Nanobody mutations against a yippee-like protein

The target is Protein yippee-like, from Tremellales: MGKQYRVYLAGESVFVCRQCGNHLAVGESVISKQFHGQHGRALLVDHAVNVYCGKADEREMRTGKHTVRDVSCKVCHTVLGWKYDLAYEFEQKYKENKYILEREMITERPEGRRDAKPRIEEVAMLSRRSPA

The starting nanobody, numbered sequentially along its chain: EVQLVESGGGLVQAGGSLRLFCAASGFPVSKYVSAWLRQAPGKRREWVALIFTGGTIIYAKSVKDRFTISRDNAKNTVSLQMNSLKPEDTAIYFCAKPSSPKDGKFDSWGQGTQVTVSS

Structure prediction before any mutation:
């Protein structure tokens, strides 16, 4: 895509970037709230929006070796967590293609309208025209 | 003492069904992710189905739509309903949990129960 798009999520709960309010994940995509990240508690989520991934990096974790990518907010570039590309332990492969979002980097938007629909807006390359 | 005891395995014809049970003691199943893992002869132990503390369930692709994991907090048990069984489902099945609720390392499991699916 040559154009930049921002997704706006809807539902009973939406997790957003604590720094800038950018939408990241709906509550329904949260697999577990009891994961541990680099800064304390973390969410394991099935899918995240409005993020980009960094380079693949191998990390030794309590659950074994993984290949992960840092996950950053598209708007403010804050590192929010990581995406699991590969779990070397067979018992850990359920994590592959799922995201860790650090609780300290995100916040839960108060409940809004339960009938609100998600939407997508084309943005004018916001990172180029607006200061952070 | 923490203990997990699997049961319900047996010999079944392809296309048949079995229900596995995991009786847990020494901890509440509601506080930990519970997993069914399996190991066929000469292969690594692999995950089959997980049920997380909040009730979210995930399945390995090879068993999705055929297997159903469930948890009974009152009886402190976890179950695996296995339908449309195939010979490749033959394995020892283990009920597992992590030692810590935080990291998901499945380092506690029972003795396992054998499932054999004949042609």
């Amino acid at each position: 895509m040559g154009k930049q798009y921002r997704v706006y999520l809807a539902g009973e709960s939406v997790f957003v970037c604590r720094q800038c309010g950018n939408h990241l994940a709906v509550g329904e995509s949260v697999i577990s709230k009891q994961f541990h990240g680099q800064h304390g508690r973390a969410l394991l989520v099935d899918h995240a929006v409005n993020v980009y991934c960094g380079k693949a990096d191998e990390r030794e974790m309590r659950t074994g070796k993984h290949t992960v990518r840092d996950v950053s907010c598209k708007v403010c570039h804050t590192v929010l967590g990581w995406k699991y590309d590969l779990a070397y332990e067979f018992e850990q492969k359920y994590k592959e293609n799922k995201y860790i979002l650090e609780r300290e980097m995100i916040t839960e938007r108060p409940e809004g309208r339960r009938d609100a629909k998600p939407r997508i807006e084309e943005v004018a390359m916001l990172s180029r025209r607006s200061p952070a | 003492e923490v203990q997990l005891v699997e049961s319900g395995g047996g010999l079944v014809q392809a296309g048949g069904s079995l229900r596995l049970f995991c009786a847990a003691s020494g901890f509440p199943v509601s506080k930990y992710v519970s997993a069914w893992l399996r190991q066929a002869p000469g292969k690594r132990r692999e995950w089959v189905a997980l049920i997380f503390t909040g009730g979210t369930i995930i399945y390995a692709k090879s068993v999705k739509d055929r297997f159903t994991i469930s948890r009974d907090n009152a009886k402190n048990t976890v179950s695996l309903q296995m339908n449309s069984l195939k010979p490749e489902d033959t394995a020892i099945y283990f009920c597992a949990k992590p030692s810590s609720p935080k990291d998901g390392k499945f380092d506690s499991w029972g003795q396992g129960t054998q499932v054999t699916v004949s042609s």

All structures and binding outcomes here are computed predictions, and experiments might show something different.

Step 1. Is complex formation favoured or disfavoured by the binder mutations F52->A and F106->R?

Result: Strongly disfavoured, in the prediction. In the starting design, F52 in CDR2 rests against target I31, S32 and Y94, and F106 in CDR3 also meets Y94. The variant cannot be placed reliably on the target. Removing two rings from around that tyrosine probably costs hydrophobic packing, though their shares cannot be separated.

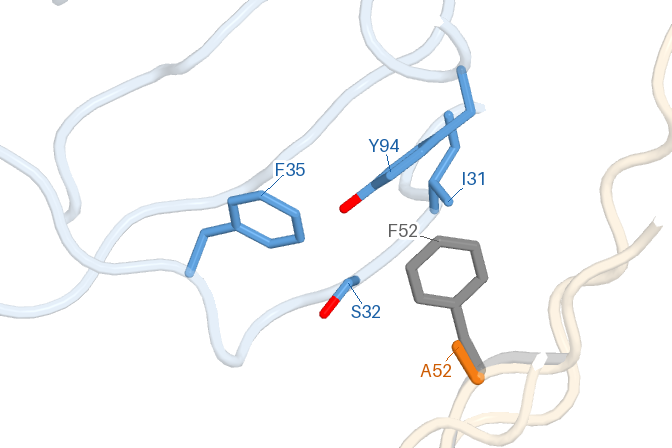
F52->A overlaid on the earlier pose, with the old side chain gray, the new one orange and target I31, S32, F35 and Y94 blue. Only one of the repeated predictions is pictured each time, with dashes for its possible hydrogen bonds; the text goes by what most predictions agree on, which may be fewer bonds.

Step 2. Would the L50->T, G104->A variant bind more weakly or more strongly than the current lead, still the starting design?

Result: More weakly, the model predicts. L50 in CDR2 lies against target Y94, and the backbone of G104 in CDR3 hydrogen-bonds to target Q92. The variant's position is uncertain. A smaller, polar threonine may cover the tyrosine poorly, but neither mutation is tested alone.

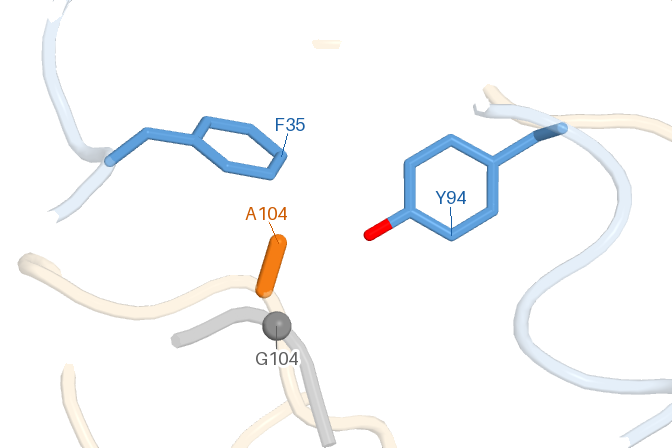
G104->A with target F35 and Y94.

Step 3. Do F52->H and I58->V reduce the binder's affinity?

Result: Yes, predicted affinity falls sharply. Both original CDR2 residues touch target Y94, and no dependable bound structure emerges for the variant. Histidine is more polar and valine shorter, so either could weaken this nonpolar patch.

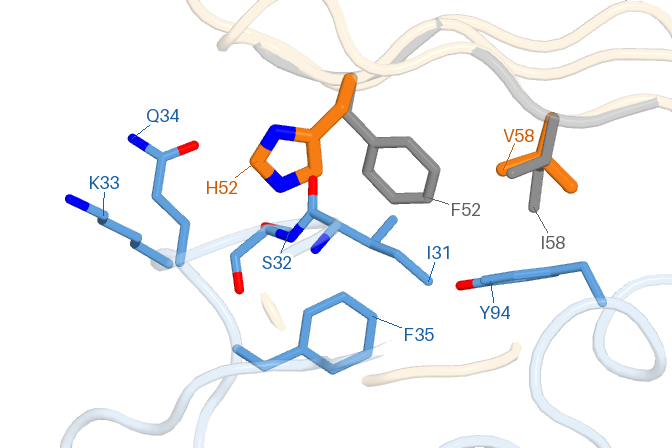
F52->H and I58->V overlaid on the earlier pose, with target I31 to F35 and Y94.

Step 4. Is the nanobody a worse binder after T56->D?

Result: Yes, it is predicted to bind far worse. T56 in CDR2 sits against target I31, whereas the variant finds no convincing fit. The cost of putting a charge beside a hydrophobic side chain is a plausible reason.

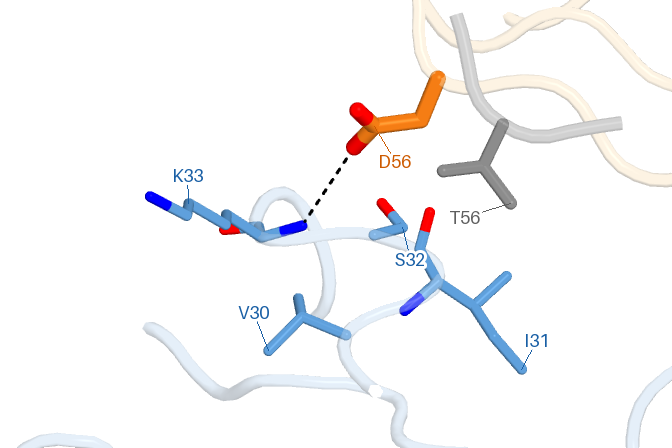
T56->D with target V30, I31, S32 and K33.

Step 5. Should you expect K102->L to boost binding?

Result: Yes, a boost is predicted, and this variant becomes the current lead. The CDR3 residue trades contact with target H36 for contact with Q34. Leucine may settle more easily here because it has no charge to keep hydrated.

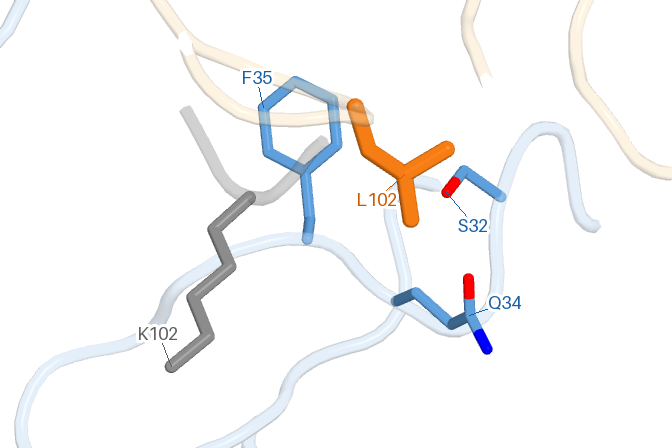
K102->L, with the old binder overlaid on the new pose, near target S32, Q34 and F35.

Step 6. How does the G104->H variant bind compared with the current lead?

Result: More tightly, in the model, so the mutation is kept. The lead's glycine only grazes target T63 and Q92. Histidine leans on target F35 and makes a backbone hydrogen bond to Q92, suggesting that its ring fills unused space.

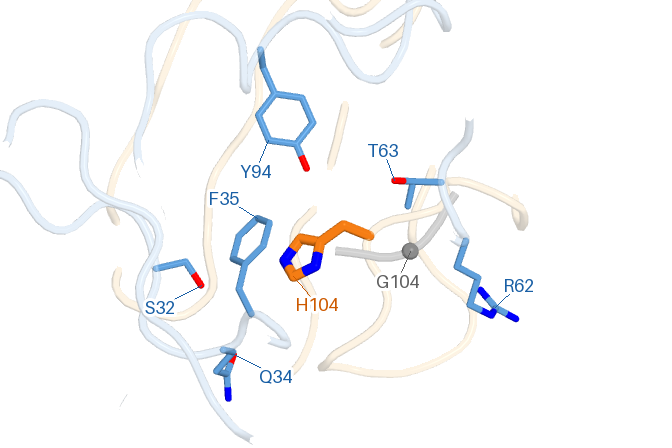
G104->H with target Q34, F35, T63 and Y94.

Step 7. Is complex formation favoured or disfavoured by T53->E with L102->Y?

Result: Favoured, by prediction, and both join the current lead. In CDR2, T53 hydrogen-bonds to target Q34. E53 still touches Q34 but bonds to target S32 and the K33 backbone. Y102 keeps the contacts that leucine has by now with target Q34, H36 and R41, and adds a hydrogen bond to R41. Binder T56 also gains one to the target's V30 backbone. The extra bonds probably help, although neither mutation can take sole credit.

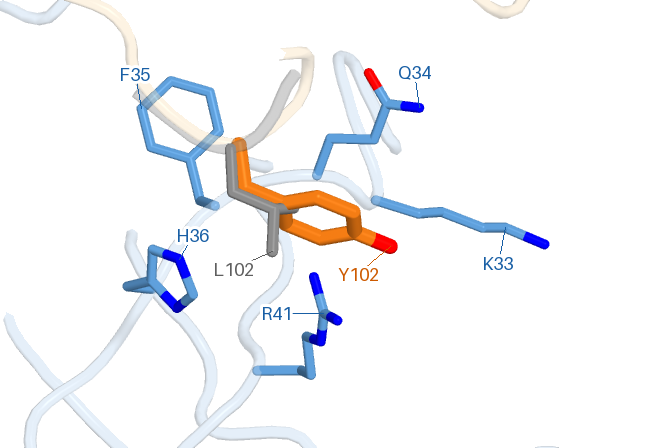
L102->Y with target Q34, H36 and R41.

Step 8. Would the I58->V, F106->L variant bind more weakly or more strongly than the current lead?

Result: More weakly, as modelled. I58 has no stable contact in this lead, and valine just brushes target I31. L106 loses the packing on target Y94 and scarcely reaches E91 and Q92, which looks the likelier cause.

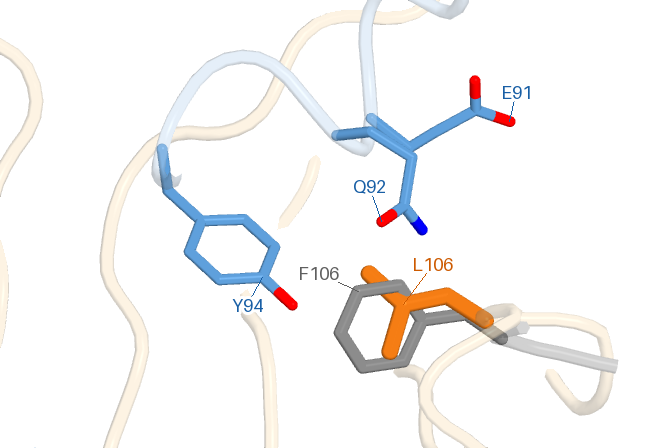
F106->L with target E91, Q92 and Y94.

Step 9. Does K31->Q reduce affinity?

Result: No, predicted affinity is about the same, and the lead stands. K31 in CDR1 hardly meets target Q34. Glutamine bonds to it through its own backbone, and binder Y102 gains contact with target F35, without evident benefit.

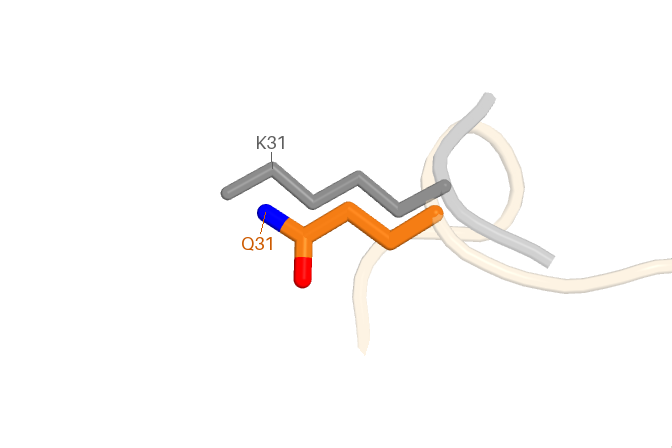
K31->Q, with no target residue close enough to draw.

Step 10. Is the nanobody a worse binder after F106->I?

Result: Yes, computed binding is much worse. Isoleucine gives up target Y94 and only skims E91 and Q92, while framework L37 loses target E91. New contacts from binder P101 and H104 to target Q34 do not compensate. This lone mutation suggests that hydrophobicity is not enough at 106, and that the ring's reach and flat shape matter.

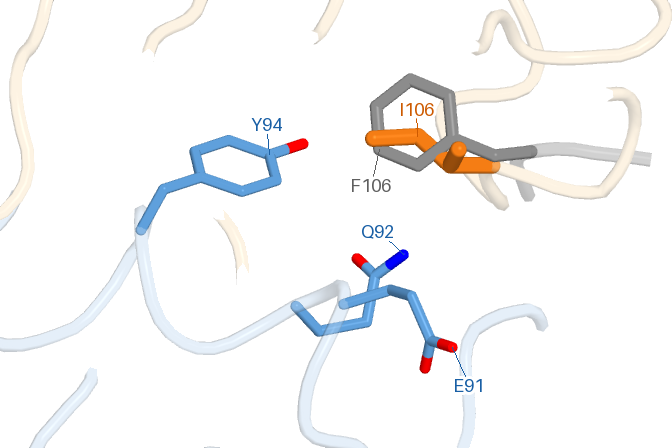
F106->I with target E91, Q92 and Y94.

Step 11. Should you expect E53->Q with T56->M to boost binding?

Result: No, a decline is predicted. Q53 hydrogen-bonds to target Q34 in place of S32 and the K33 backbone. M56 stays against target I31 but loses the bond to the V30 backbone. Although binder F52 gains target F35, the thinner hydrogen-bond network may explain the pair's effect.

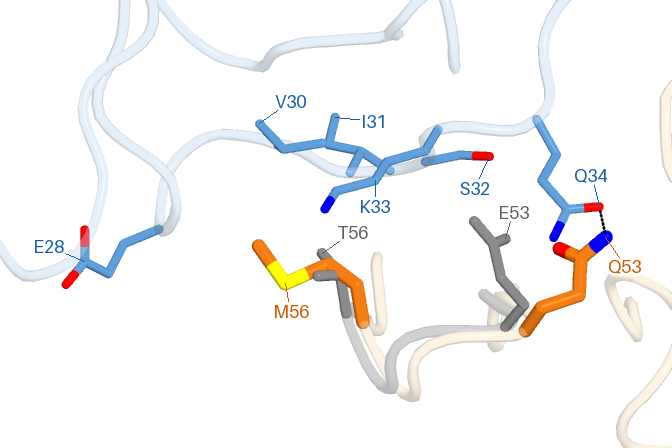
E53->Q and T56->M with target V30 to Q34.

Step 12. How does the P101->L variant bind compared with the current lead?

Result: About equally, in the prediction, so proline stays. In CDR3, leucine turns a glancing contact with target Q34 into packing, and binder Y102 picks up target F35. More contact evidently need not improve a design.

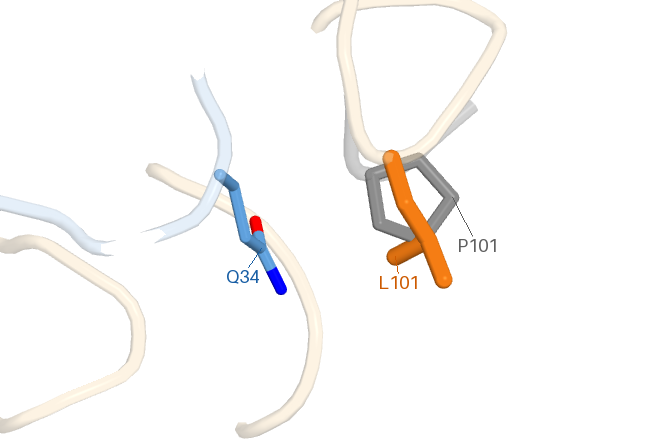
P101->L with target Q34.

Step 13. Is complex formation favoured or disfavoured by K105->R?

Result: Neither, as far as the model shows, and the lead is unchanged. K105 in CDR3 lies at the fringe of target R62, T63 and Q92. Arginine presses against R62 and T63, while binder Y102 reaches target F35 and binder H104 bonds to the target's Q34 backbone. Repulsion between the two arginines may cancel these gains.

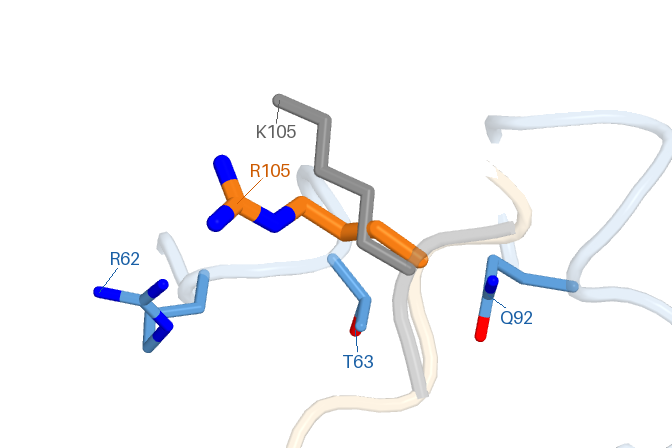
K105->R with target R62, T63 and Q92.

Step 14. Would the K31->S, F52->Y variant bind more weakly or more strongly than the current lead?

Result: Far more weakly, the model predicts. S31, like lysine, only grazes target Q34. Y52 keeps target I31 and S32 but loses Y94. Binder E53 also loses its packing on target S32, and binder T56 its bond to target V30, though binder H104 gains one to the target's Q34 backbone. Since position 31 tolerates glutamine, the added hydroxyl at 52 is the main suspect.

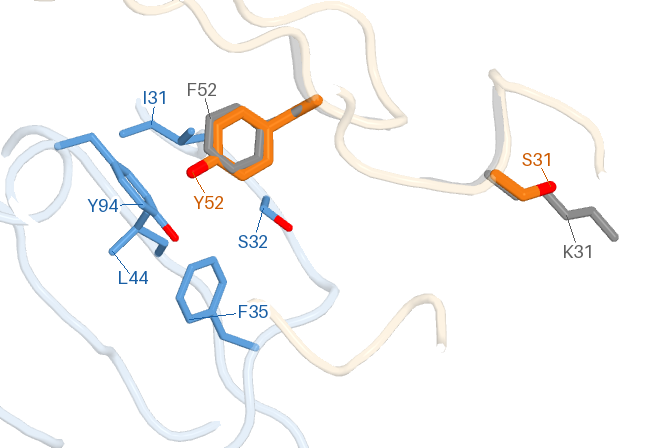
F52->Y and K31->S with target I31, S32, F35 and Y94.

Step 15. Does F52->T reduce affinity?

Result: Yes, it lowers predicted affinity. Threonine retains target I31 and S32 and bonds to the I31 backbone, but no longer reaches Y94. Binder H104 adds hydrogen bonds to target Y94 and the Q34 backbone. These polar gains apparently cannot replace the ring's packing.

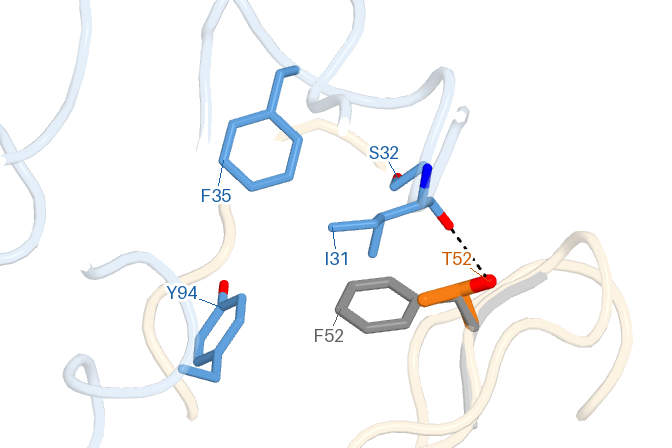
F52->T with target I31, S32, F35 and Y94.

Step 16. Is the nanobody a worse binder after Y102->F and F106->N?

Result: Yes, it is expected to bind far worse. F102 preserves the packing on target Q34, H36 and R41 but lacks the hydrogen bond to R41. N106 leaves target Y94 for a faint contact with E91, and binder T56 loses its bond to target V30. Step 10 points to position 106, though both mutations may contribute.

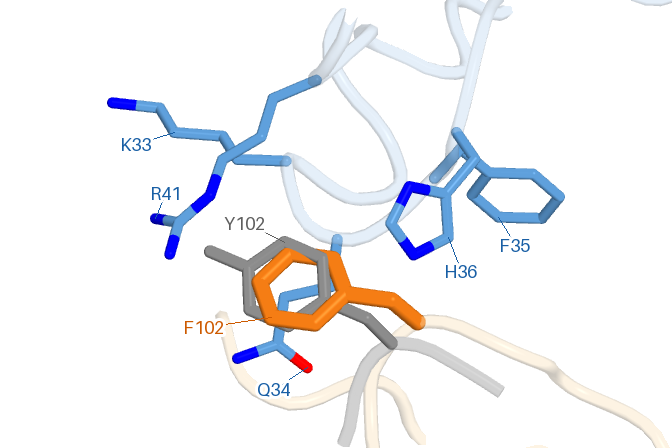
Y102->F with target Q34, H36 and R41.

Step 17. Should you expect K31->D to boost binding?

Result: No, expect little change, and lysine stays. As in step 9, a light touch on target Q34 becomes a hydrogen bond from the binder's backbone, and binder Y102 meets target F35. Even reversing the charge seems to matter little here.

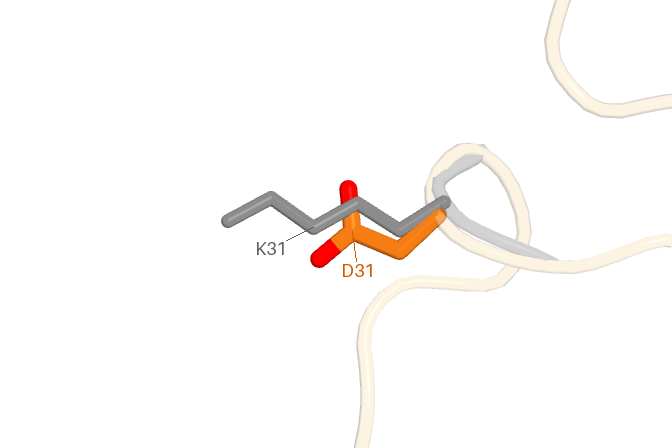
K31->D, with no target residue near enough to show.

The best design overall comes from step 7 and carries T53->E, K102->Y (by way of leucine) and G104->H. It has a confidently modelled interface and is predicted to bind far better than the start.

Its sequence: EVQLVESGGGLVQAGGSLRLFCAASGFPVSKYVSAWLRQAPGKRREWVALIFEGGTIIYAKSVKDRFTISRDNAKNTVSLQMNSLKPEDTAIYFCAKPSSPYDHKFDSWGQGTQVTVSS

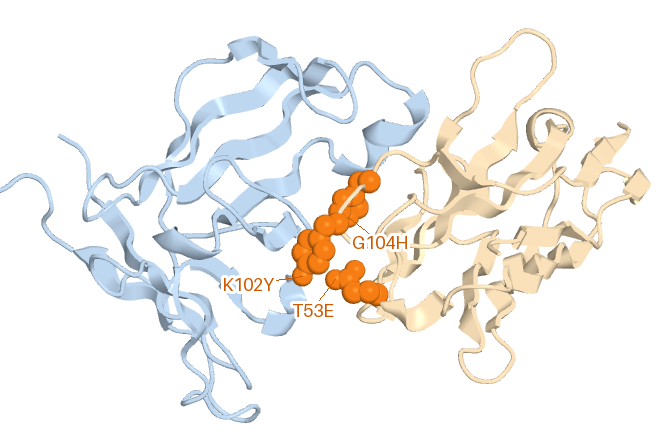
The final complex, with the target pale blue, the binder pale orange and side chains that differ from the start as orange spheres.

Against this target, the predictions favour nonpolar packing around the helical residue Y94. Phenylalanine is preferred at binder positions 52 and 106, with W47 and L50 completing the patch. Binder framework residues L37 and R44 to W47 cover nearby target F90, E91 and K93, including a salt bridge from binder R45 to target E91, though no mutation tests them.

Along the target's loops, the predictions favour hydrogen-bonding side chains in CDR2, namely glutamate at 53 for target S32 and K33 and threonine at 56 for target V30. In CDR3 they favour histidine at 104 against target F35 and a large uncharged residue at 102, where tyrosine reaches target R41. The support for E53 and Y102 comes only from paired mutations.

The changes tried at binder 31, 101 and 105 make little predicted difference. The predictions argue against aspartate at 56 and against any replacement at 52 or 106 that gives up target Y94, even one as conservative-looking as tyrosine or isoleucine.